How does an antibody grip a surface where greasy side chains lie among charges of both signs? That is the problem posed by this site on photosystem reaction center subunit H from Sphingomonas oleivorans, which mixes leucines and a valine with aspartates, histidines, arginines and a lysine. Covering hydrocarbon generally pays, while burying a charge without a partner is costly.

The target: MPTDAPSAPPPSAPSHATKPTSRLVASDRVEGAAVYARDGHKLGTVRSFIIDRISGQIVFVVMSVGGFLGLGQKYHPLPWDMLAYDEFKDGYVINFDLDMLHGSPSYRPDDAPEFDEAYGQRIATYYMPSRKADY

The starting antibody Fv: VH: EVQLVESGGGLVQPGKSLKLSCEASGFSFSLYQMHWVRQAPGRGLESVAYISSQGDETKYADAVKGRFTVSRDNAKNLLFLQMNILKSEDTAMYYCARFFLITYYWGQGTMVTVSS VL: DIQMTQSPSSLPASLGDRVTINCQASQDIYGDLNWYQQKPGKAPKLLIYYADSLEDGVPSRFSGSGSGRDSSFTISSLESEDIGSYYCQQDKDNLVTFGPGTKLEIK

In silico complex, binder last:
């Protein structure tokens, strides 16, 4: 029975926000963060993440757009690697052409799809042209 | 503040050409796709043309394909509509528009009258 | 291209009436549907986005609903300032398209 786990980590303070570093950030600092176009216009906010359970990597960020007092929103799953953190804005800037957002896979909260492998592949395929293209 | 100002409308004879301009300000024009929408007097709204942020993709309503060309100059924040072989049914108010996510900005429009 | 139809084309109504305008797309548009009000001589004014979300500053007597191809727009109690033309618009495609419009008049 393998029980040689590393020495016990120090007790962590529950729900306390941690200060970000250049490589690490607490998830509750990212959730609710603003998402901006490159010209500084706010597009929406981070609602949630889609995490690959096997690798532990964040694959998508779900951006919430629109709404009134937290109601009437539309959700846009965005590839995580296409957002860049901006320290001045304390938020994220999209790193793809805004043309791609128009017509992108999106859904209203009351009509949410199952976020399964097929749906994830649909999103990844949609944004594939905005990644570095082979020459 | 986002502003879109159309110009270049006027009275023109059938078969002639006219070029409309739209000057954009208050946003980074080169990041956004742009649209032309028209409205004939007493009639409904009709999309005319779409152009991508870099101008490398365009689409046209069937009624204007082959006659109209949308273009843009991102260095000067200008959107254009070249209208050739004008017909009386092209008589309309022409609007420059930016449609993106939940923001929908319209210019004041410029009137084009094609009289026989 | 996504074709839009809209009914009725003309809607005479009395103050205080509940009025409903319907819009249909030629294919599923997945809630990418806007409603505009237009007064004579003015650019259209956005009222509803994403089929059912009110634009800032729009009175709560306006509402929208819709799924798939079908959408509706409702004014719960007509006021005199609501006279004008109303258009649905699909925003799923890059070339947007509009319904033919509904002229709302006080009878």
């Amino acid at each position: 029975m393998p029980t040689d786990a590393p020495s016990a980590p120090p007790p962590s303070a529950p729900s306390h926000a941690t200060k970000p570093t250049s490589r690490l950030v607490a998830s509750d600092r990212v959730e609710g963060a603003a998402v901006y176009a490159r010209d500084g216009h706010k597009l929406g906010t981070v609602r949630s993440f889609i995490i690959d359970r096997i690798s532990g990597q964040i694959v998508f960020v779900v951006m919430s757009v629109g709404g009134f007092l937290g109601l009437g929103q539309k959700y846009h799953p965005l590839p995580w690697d296409m957002l860049a953190y901006d320290e001045f804005k304390d938020g994220y800037v999209i790193n793809f052409d805004l043309d791609m957002l128009h017509g992108s896979p999106s859904y209203r909260p009351d009509d949410a799809p199952e976020f399964d492998e097929a749906y994830g592949q649909r999103i990844a395929t949609y944004y594939m042209p905005s990644r570095k293209a082979d020459y | 503040e986002v502003q879109l100002v159309e110009s270049g409308g006027g009275l023109v004879q059938p078969g002639k050409s006219l070029k409309l301009s739209c000057e954009a300000s208050g946003f980074s024009f080169s990041l956004y796709q742009m649209h032309w929408v028209r409205q004939a007097p007493g009639r409904g709204l009709e999309s005319v043309a779409y152009i991508s942020s870099q101008g490398d993709e365009t689409k046209y309503a069937d009624a204007v394909k082959g006659r109209f060309t949308v273009s843009r100059d991102n260095a000067k924040n200008l959107l254009f509509l070249q209208m050739n072989i004008l017909k009386s049914e092209d008589t309309a108010m022409y609007y420059c528009a930016r449609f993106f996510l939940i923001t929908y900005y319209w210019g004041q429009g410029t009137m084009v009258t094609v009289s026989s | 291209d996504i074709q839009m139809t809209q009914s009725p084309s003309s809607l005479p109504a009395s103050l205080g009436d509940r009025v409903t305008i319907n819009c249909q797309a030629s294919q599923d548009i997945y809630g990418d549907l806007n409603w505009y009000q237009q007064k004579p001589g003015k650019a259209p004014k956005l009222l509803i986005y994403y089929a059912d979300s009110l634009e800032d500053g729009v009175p709560s007597r306006f509402s929208g609903s819709g799924s798939g191809r079908d959408s509706s727009f409702t004014i719960s109690s007509l006021e005199s300032e609501d006279i004008g033309s109303y258009y649905c618009q699909q925003d799923k495609d890059n070339l947007v398209t509009f319904g033919p419009g509904t002229k709302l008049e006080i009878k």

Numbering runs sequentially along each chain and follows no antibody scheme. All structures and outcomes here are computed, not measured, and may be mistaken. Each variant is built on and compared with the baseline, the best design so far.

Would the light-chain Y50R variant be preferred over the baseline for engaging the target?

Prediction: No, the baseline binds far better. The tyrosine rests against target K74, whereas the arginine variant cannot be placed reliably. A positive charge beside that lysine is probably unwelcome.

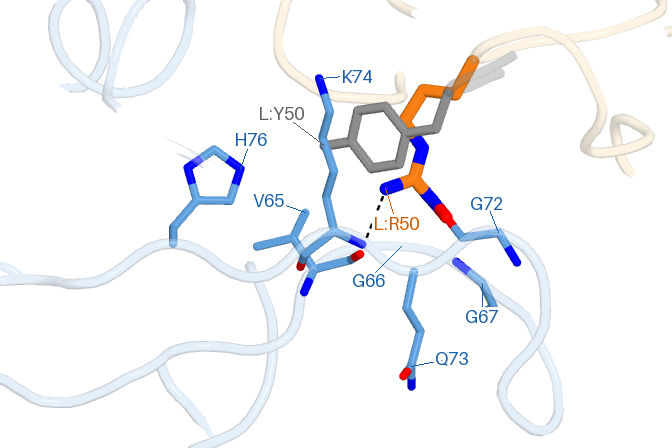
Light-chain Y50R, with the old side chain gray, the new one orange and target residues, including V65, K74 and H76, blue. Each close-up shows one of several predicted models, with close polar atoms joined by dashes; only those that persist from model to model count as bonds in the text.

Does heavy-chain Y32N make this a weaker predicted binder?

Prediction: Yes, much weaker. The tyrosine hydrogen-bonds to target D39 and lies against both D39 and L98. With asparagine, no dependable complex emerges, suggesting that a short polar group cannot replace the ring's reach and surface.

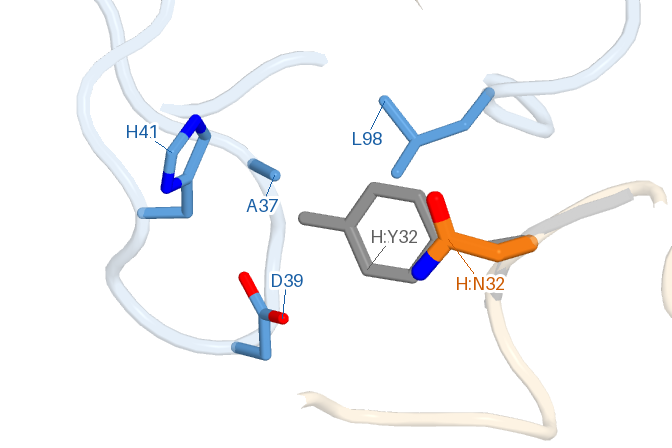
Heavy-chain Y32N beside target D39, H41 and L98.

Judge the heavy-chain L101I variant: does modelled binding drop?

Prediction: Yes, it drops steeply. Leucine touches target L43, V65 and L101, but isoleucine misses L43. Heavy-chain I102 also loses target V65, light-chain Y49 loses its hydrogen bond to the target G67 backbone, and light-chain K92 nears the like-charged target R122. Branching closer to the backbone seems to unsettle the wider fit.

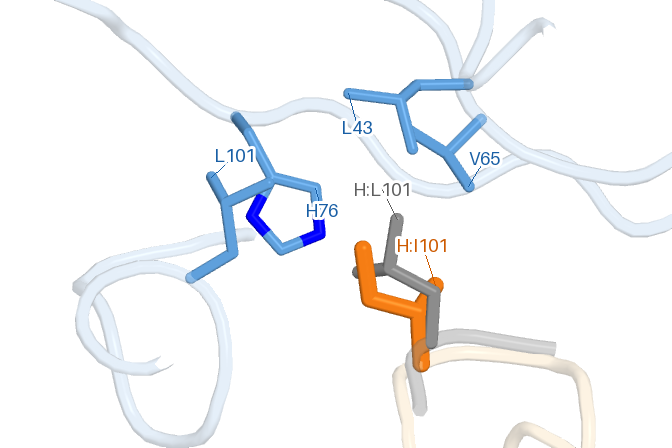
Heavy-chain L101I among target L43, V65, H76 and L101.

Is heavy-chain L31R + light-chain Y30F an upgrade over the baseline?

Prediction: No, it is a large downgrade. The leucine leans on target R38 and D39, and the tyrosine only grazes target K74. The variant's placement is uncertain. Repulsion from R38 is plausible, but the two edits cannot be separated.

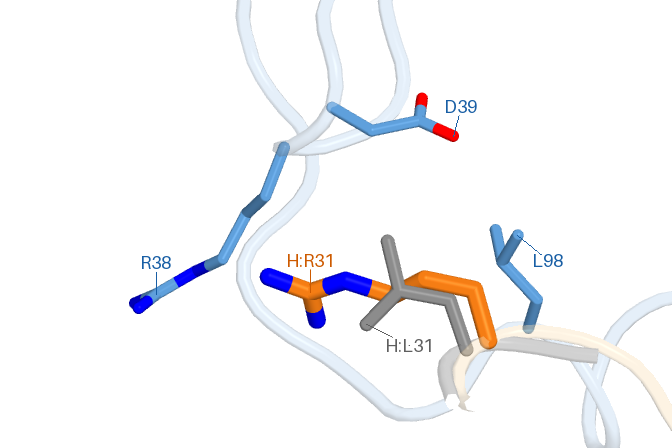
Heavy-chain L31R near target R38, D39 and L98.

Is predicted binding impaired by heavy-chain S28T + light-chain D32E?

Prediction: Yes, impaired. Threonine stays against target D39 and adds a hydrogen bond from its backbone, while glutamate preserves the salt bridge to target K74. Light-chain D91 stops packing against target H102, but otherwise the contacts explain little of the decline.

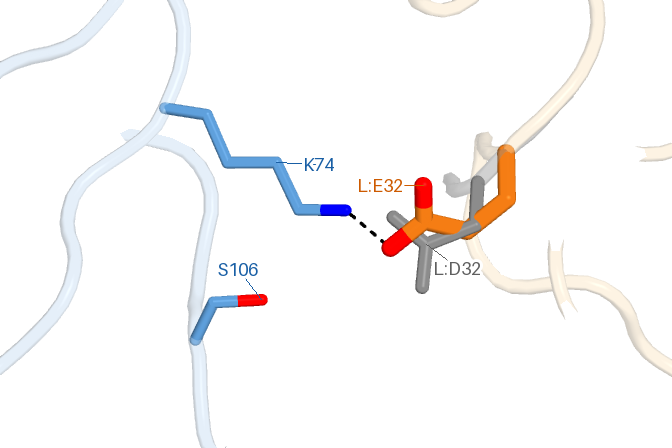
Light-chain D32E with target K74 and S106.

Would the heavy-chain S53R variant be favored over the baseline?

Prediction: No, the baseline binds much better. Serine hydrogen-bonds to target D99 through both backbone and side chain. Arginine offers an opposite charge to that aspartate, yet yields no trustworthy arrangement, perhaps because it is too large for so close an approach.

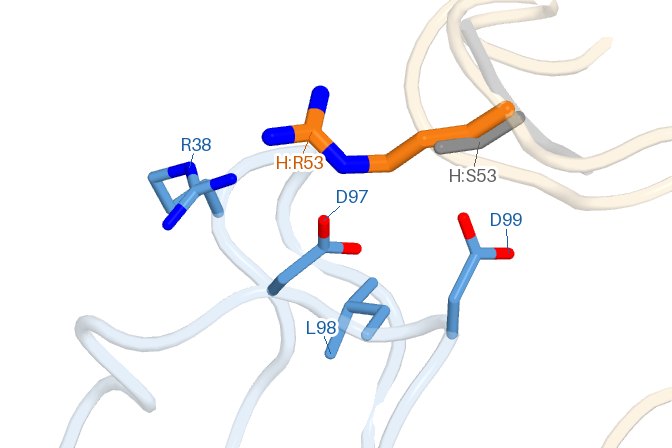
Heavy-chain S53R near target R38, D97 and D99.

Might heavy-chain S28F + heavy-chain S52A + light-chain D93N weaken modelled binding?

Prediction: Yes, greatly. In the baseline, heavy-chain S28 sits against target D39, and the other two residues just brush target D99 and H102, respectively. The new contacts are too uncertain to read. A bulky ring beside D39 is one suspect among the three edits.

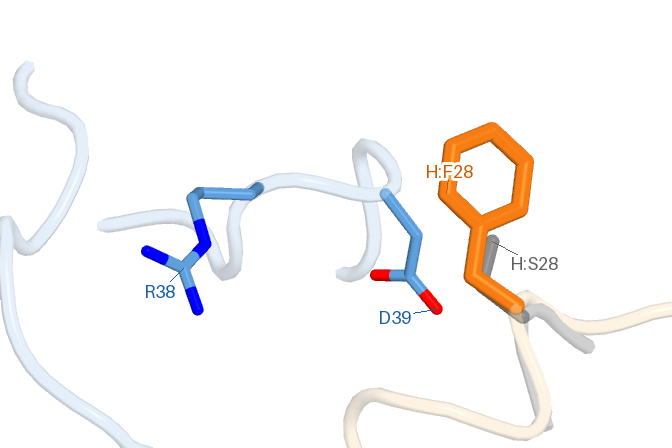
Heavy-chain S28F beside target R38 and D39.

Judge heavy-chain Q33L + F100L + T103D: does predicted binding drop?

Prediction: No, it climbs, and this variant becomes the baseline. Heavy-chain L33 gives up glutamine's hydrogen bonds to target D99 and H102, instead touching D99 and bonding to it through the backbone. Heavy-chain L100 keeps target L98 but releases target L43 and L101. Heavy-chain D103 hydrogen-bonds to target H41, where threonine had no lasting partner, and light-chain N94 settles against target H102. No single edit can claim the gain.

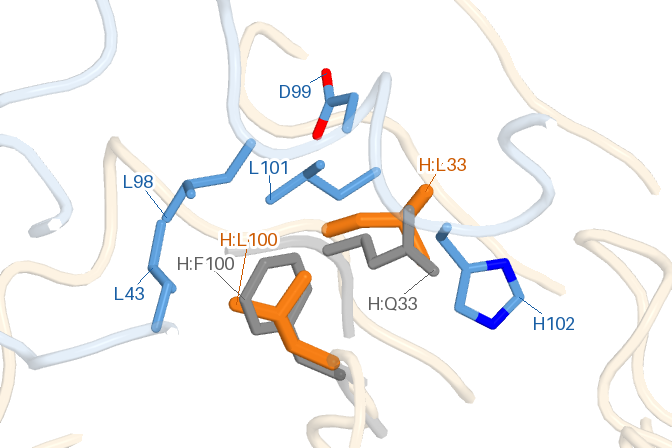
Heavy-chain F100L + Q33L with target L43, L98, D99, L101 and H102.

Is heavy-chain L33W + light-chain D32Q an upgrade?

Prediction: No, it is a severe downgrade. Tryptophan touches target D99 and H102 but lacks leucine's backbone bond to D99. Glutamine reduces the salt bridge with target K74 to a glancing contact, and light-chain D91 loses its hydrogen bond to target H102. Either edit could be responsible.

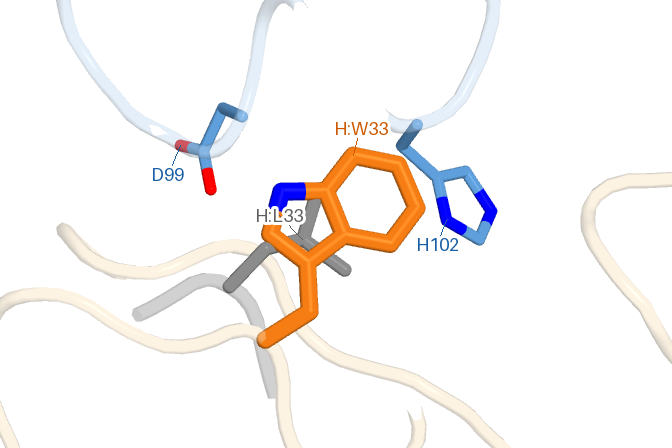
Heavy-chain L33W beside target D99 and H102.

Is modelled binding impaired by heavy-chain S28G + heavy-chain D103P + light-chain Y30H?

Prediction: Yes, badly impaired. The edits remove the serine against target D39, the aspartate bonded to target H41, and a tyrosine skimming target K74, R108 and D111. No convincing complex results. Proline may distort CDR-H3, though it is not tested alone.

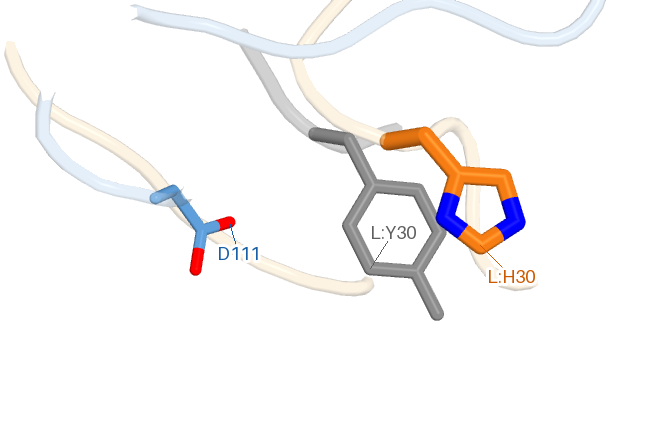
Light-chain Y30H near target D111.

Would heavy-chain S28I + L101R + D103Y be preferred for engaging the target?

Prediction: No, the baseline binds far better. Serine meets target D39, aspartate bonds to target H41, and leucine nestles among target L43, V65, H76 and L101. The variant finds no reliable position. Putting a charge into that largely hydrophobic patch is a likely cost, though the other edits may contribute.

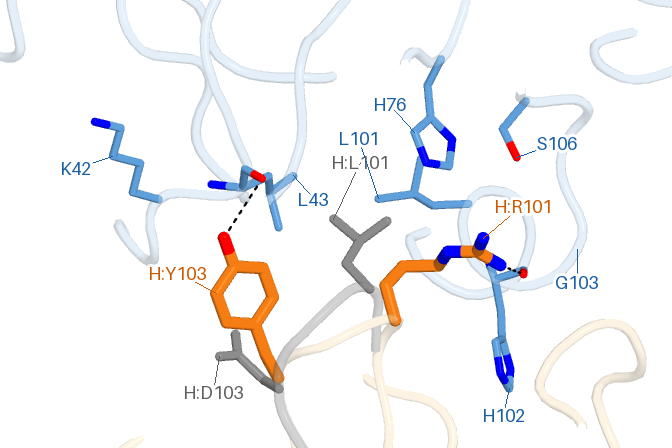
Heavy-chain L101R + D103Y with target residues including L43, H76, L101 and H102.

Does heavy-chain S53Y + heavy-chain L100I + light-chain K92R give a weaker predicted binder?

Prediction: Yes, far weaker. Tyrosine trades serine's bonds to target D99 for one to D97, isoleucine retains target L98, and arginine reaches target G103 while staying near the like-charged R122. Contacts form elsewhere with target D39, H41 and K74, but heavy-chain L33 loses its bond to D99 and heavy-chain I102 leaves target G66. The lost hold on D99 may outweigh the additions.

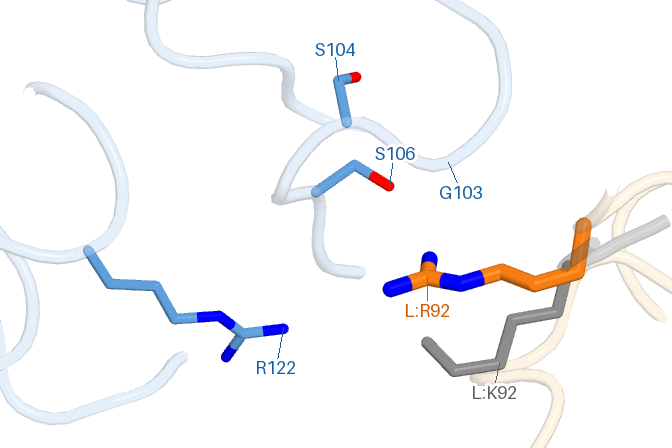
Light-chain K92R near target G103, S104, S106 and R122.

Judge heavy-chain S28T + heavy-chain Y32T + light-chain V96I: does computed binding fall?

Prediction: Yes, sharply. Beforehand, serine touches target D39, tyrosine spans target D39 and L98, and valine scarcely reaches target H102. Afterward, the binding geometry is unresolved. Losing the tyrosine is a reasonable explanation, given heavy-chain Y32N.

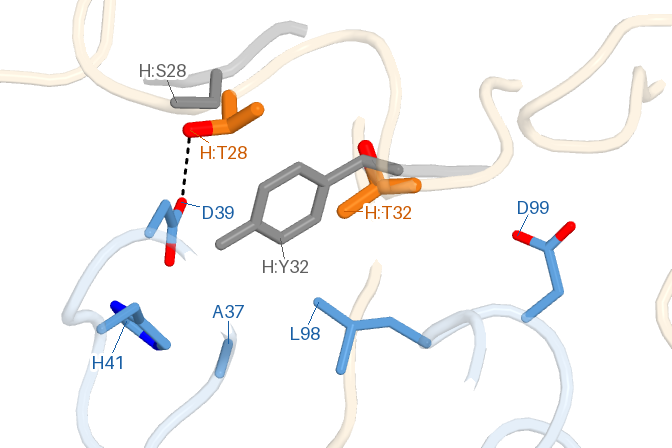
Heavy-chain Y32T + S28T around target D39, H41 and L98.

Is light-chain G31D + D91T an upgrade over the baseline?

Prediction: Yes, it is an upgrade, and both edits carry forward. Where glycine hardly meets target R108, aspartate lies against it and forms salt bridges with both R108 and K74. Threonine forfeits a hydrogen bond to target H102, but heavy-chain L33 and L100 now touch that histidine, and the heavy-chain S28 backbone bonds to target D39. Charge pairing and repacking may both help, in unknown shares.

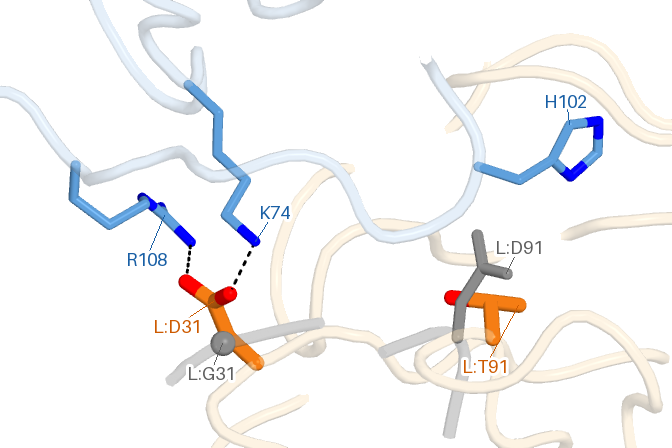
Light-chain G31D + D91T with target K74, H102 and R108.

Is predicted binding impaired by heavy-chain F29L?

Prediction: Not at all; it is enhanced, and the edit joins the baseline. Neither residue makes lasting contact with the target, so contacts do not explain the gain. The smaller side chain might let CDR-H1 settle more favorably.

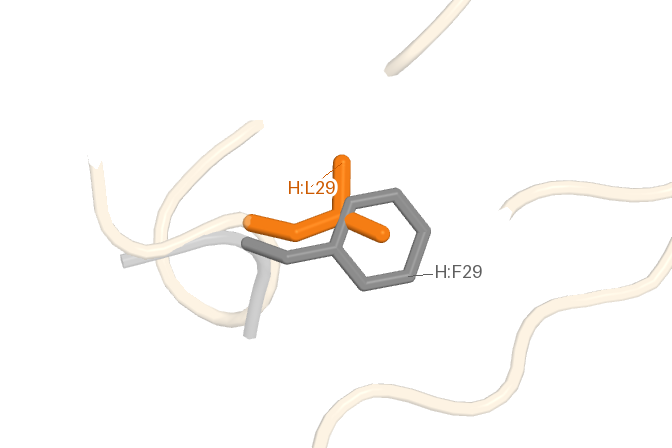
Heavy-chain F29L, with no target residue near enough to draw.

Would the heavy-chain S28D + Y32I variant be preferred over the baseline?

Prediction: No, the baseline binds much better. Aspartate keeps serine's contacts with target D39, though it brings a like charge. Isoleucine holds target L98 but loses D39. Despite added contacts with target L98, D99 and K74, both heavy-chain L100 and light-chain N94 let go of target H102. The missing tyrosine probably matters again, and repulsion may add to the cost.

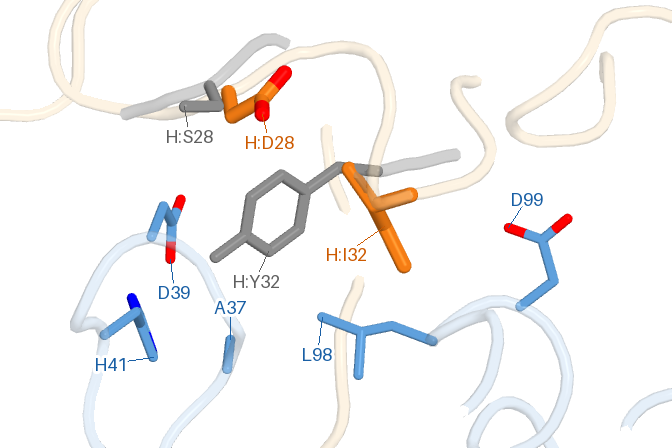
Heavy-chain Y32I + S28D around target D39, H41, L98 and D99.

The best design carries heavy-chain F29L + Q33L + F100L + T103D and light-chain G31D + D91T. It is predicted to bind far better than the start, with a confidently modelled interface.

Its sequence: VH: EVQLVESGGGLVQPGKSLKLSCEASGFSLSLYLMHWVRQAPGRGLESVAYISSQGDETKYADAVKGRFTVSRDNAKNLLFLQMNILKSEDTAMYYCARFLLIDYYWGQGTMVTVSS VL: DIQMTQSPSSLPASLGDRVTINCQASQDIYDDLNWYQQKPGKAPKLLIYYADSLEDGVPSRFSGSGSGRDSSFTISSLESEDIGSYYCQQTKDNLVTFGPGTKLEIK

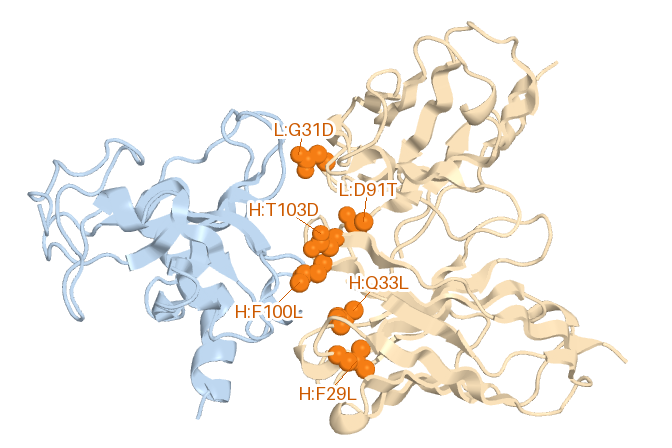
The whole final complex, with the target pale blue, the binder pale orange and side chains that differ from the start as orange spheres.

What, then, does this target want? The predictions favor a hydrophobic CDR-H3, with heavy-chain L100, L101 and I102 covering target L43, V65, L98 and L101. Shape counts, since even isoleucine fares poorly at heavy-chain position 101. Alongside, they favor tyrosine at heavy-chain position 32, spanning target D39 and L98, and a small hydrogen-bonding serine at heavy-chain position 53, facing target D97 and D99.

Opposite target K74 and R108, the favored design places light-chain aspartates at positions 31, 32 and 52 and keeps light-chain Y50. Target H102 is held by heavy-chain L33 and L100 and light-chain N94. Of the retained edits, only heavy-chain F29L is supported on its own; the rest are best borrowed in their groups, and heavy-chain D103 is not among the final contacts.

The predictions argue against arginine near the target's basic residues or in its hydrophobic patch, bulk at heavy-chain position 53, and smaller replacements for heavy-chain Y32.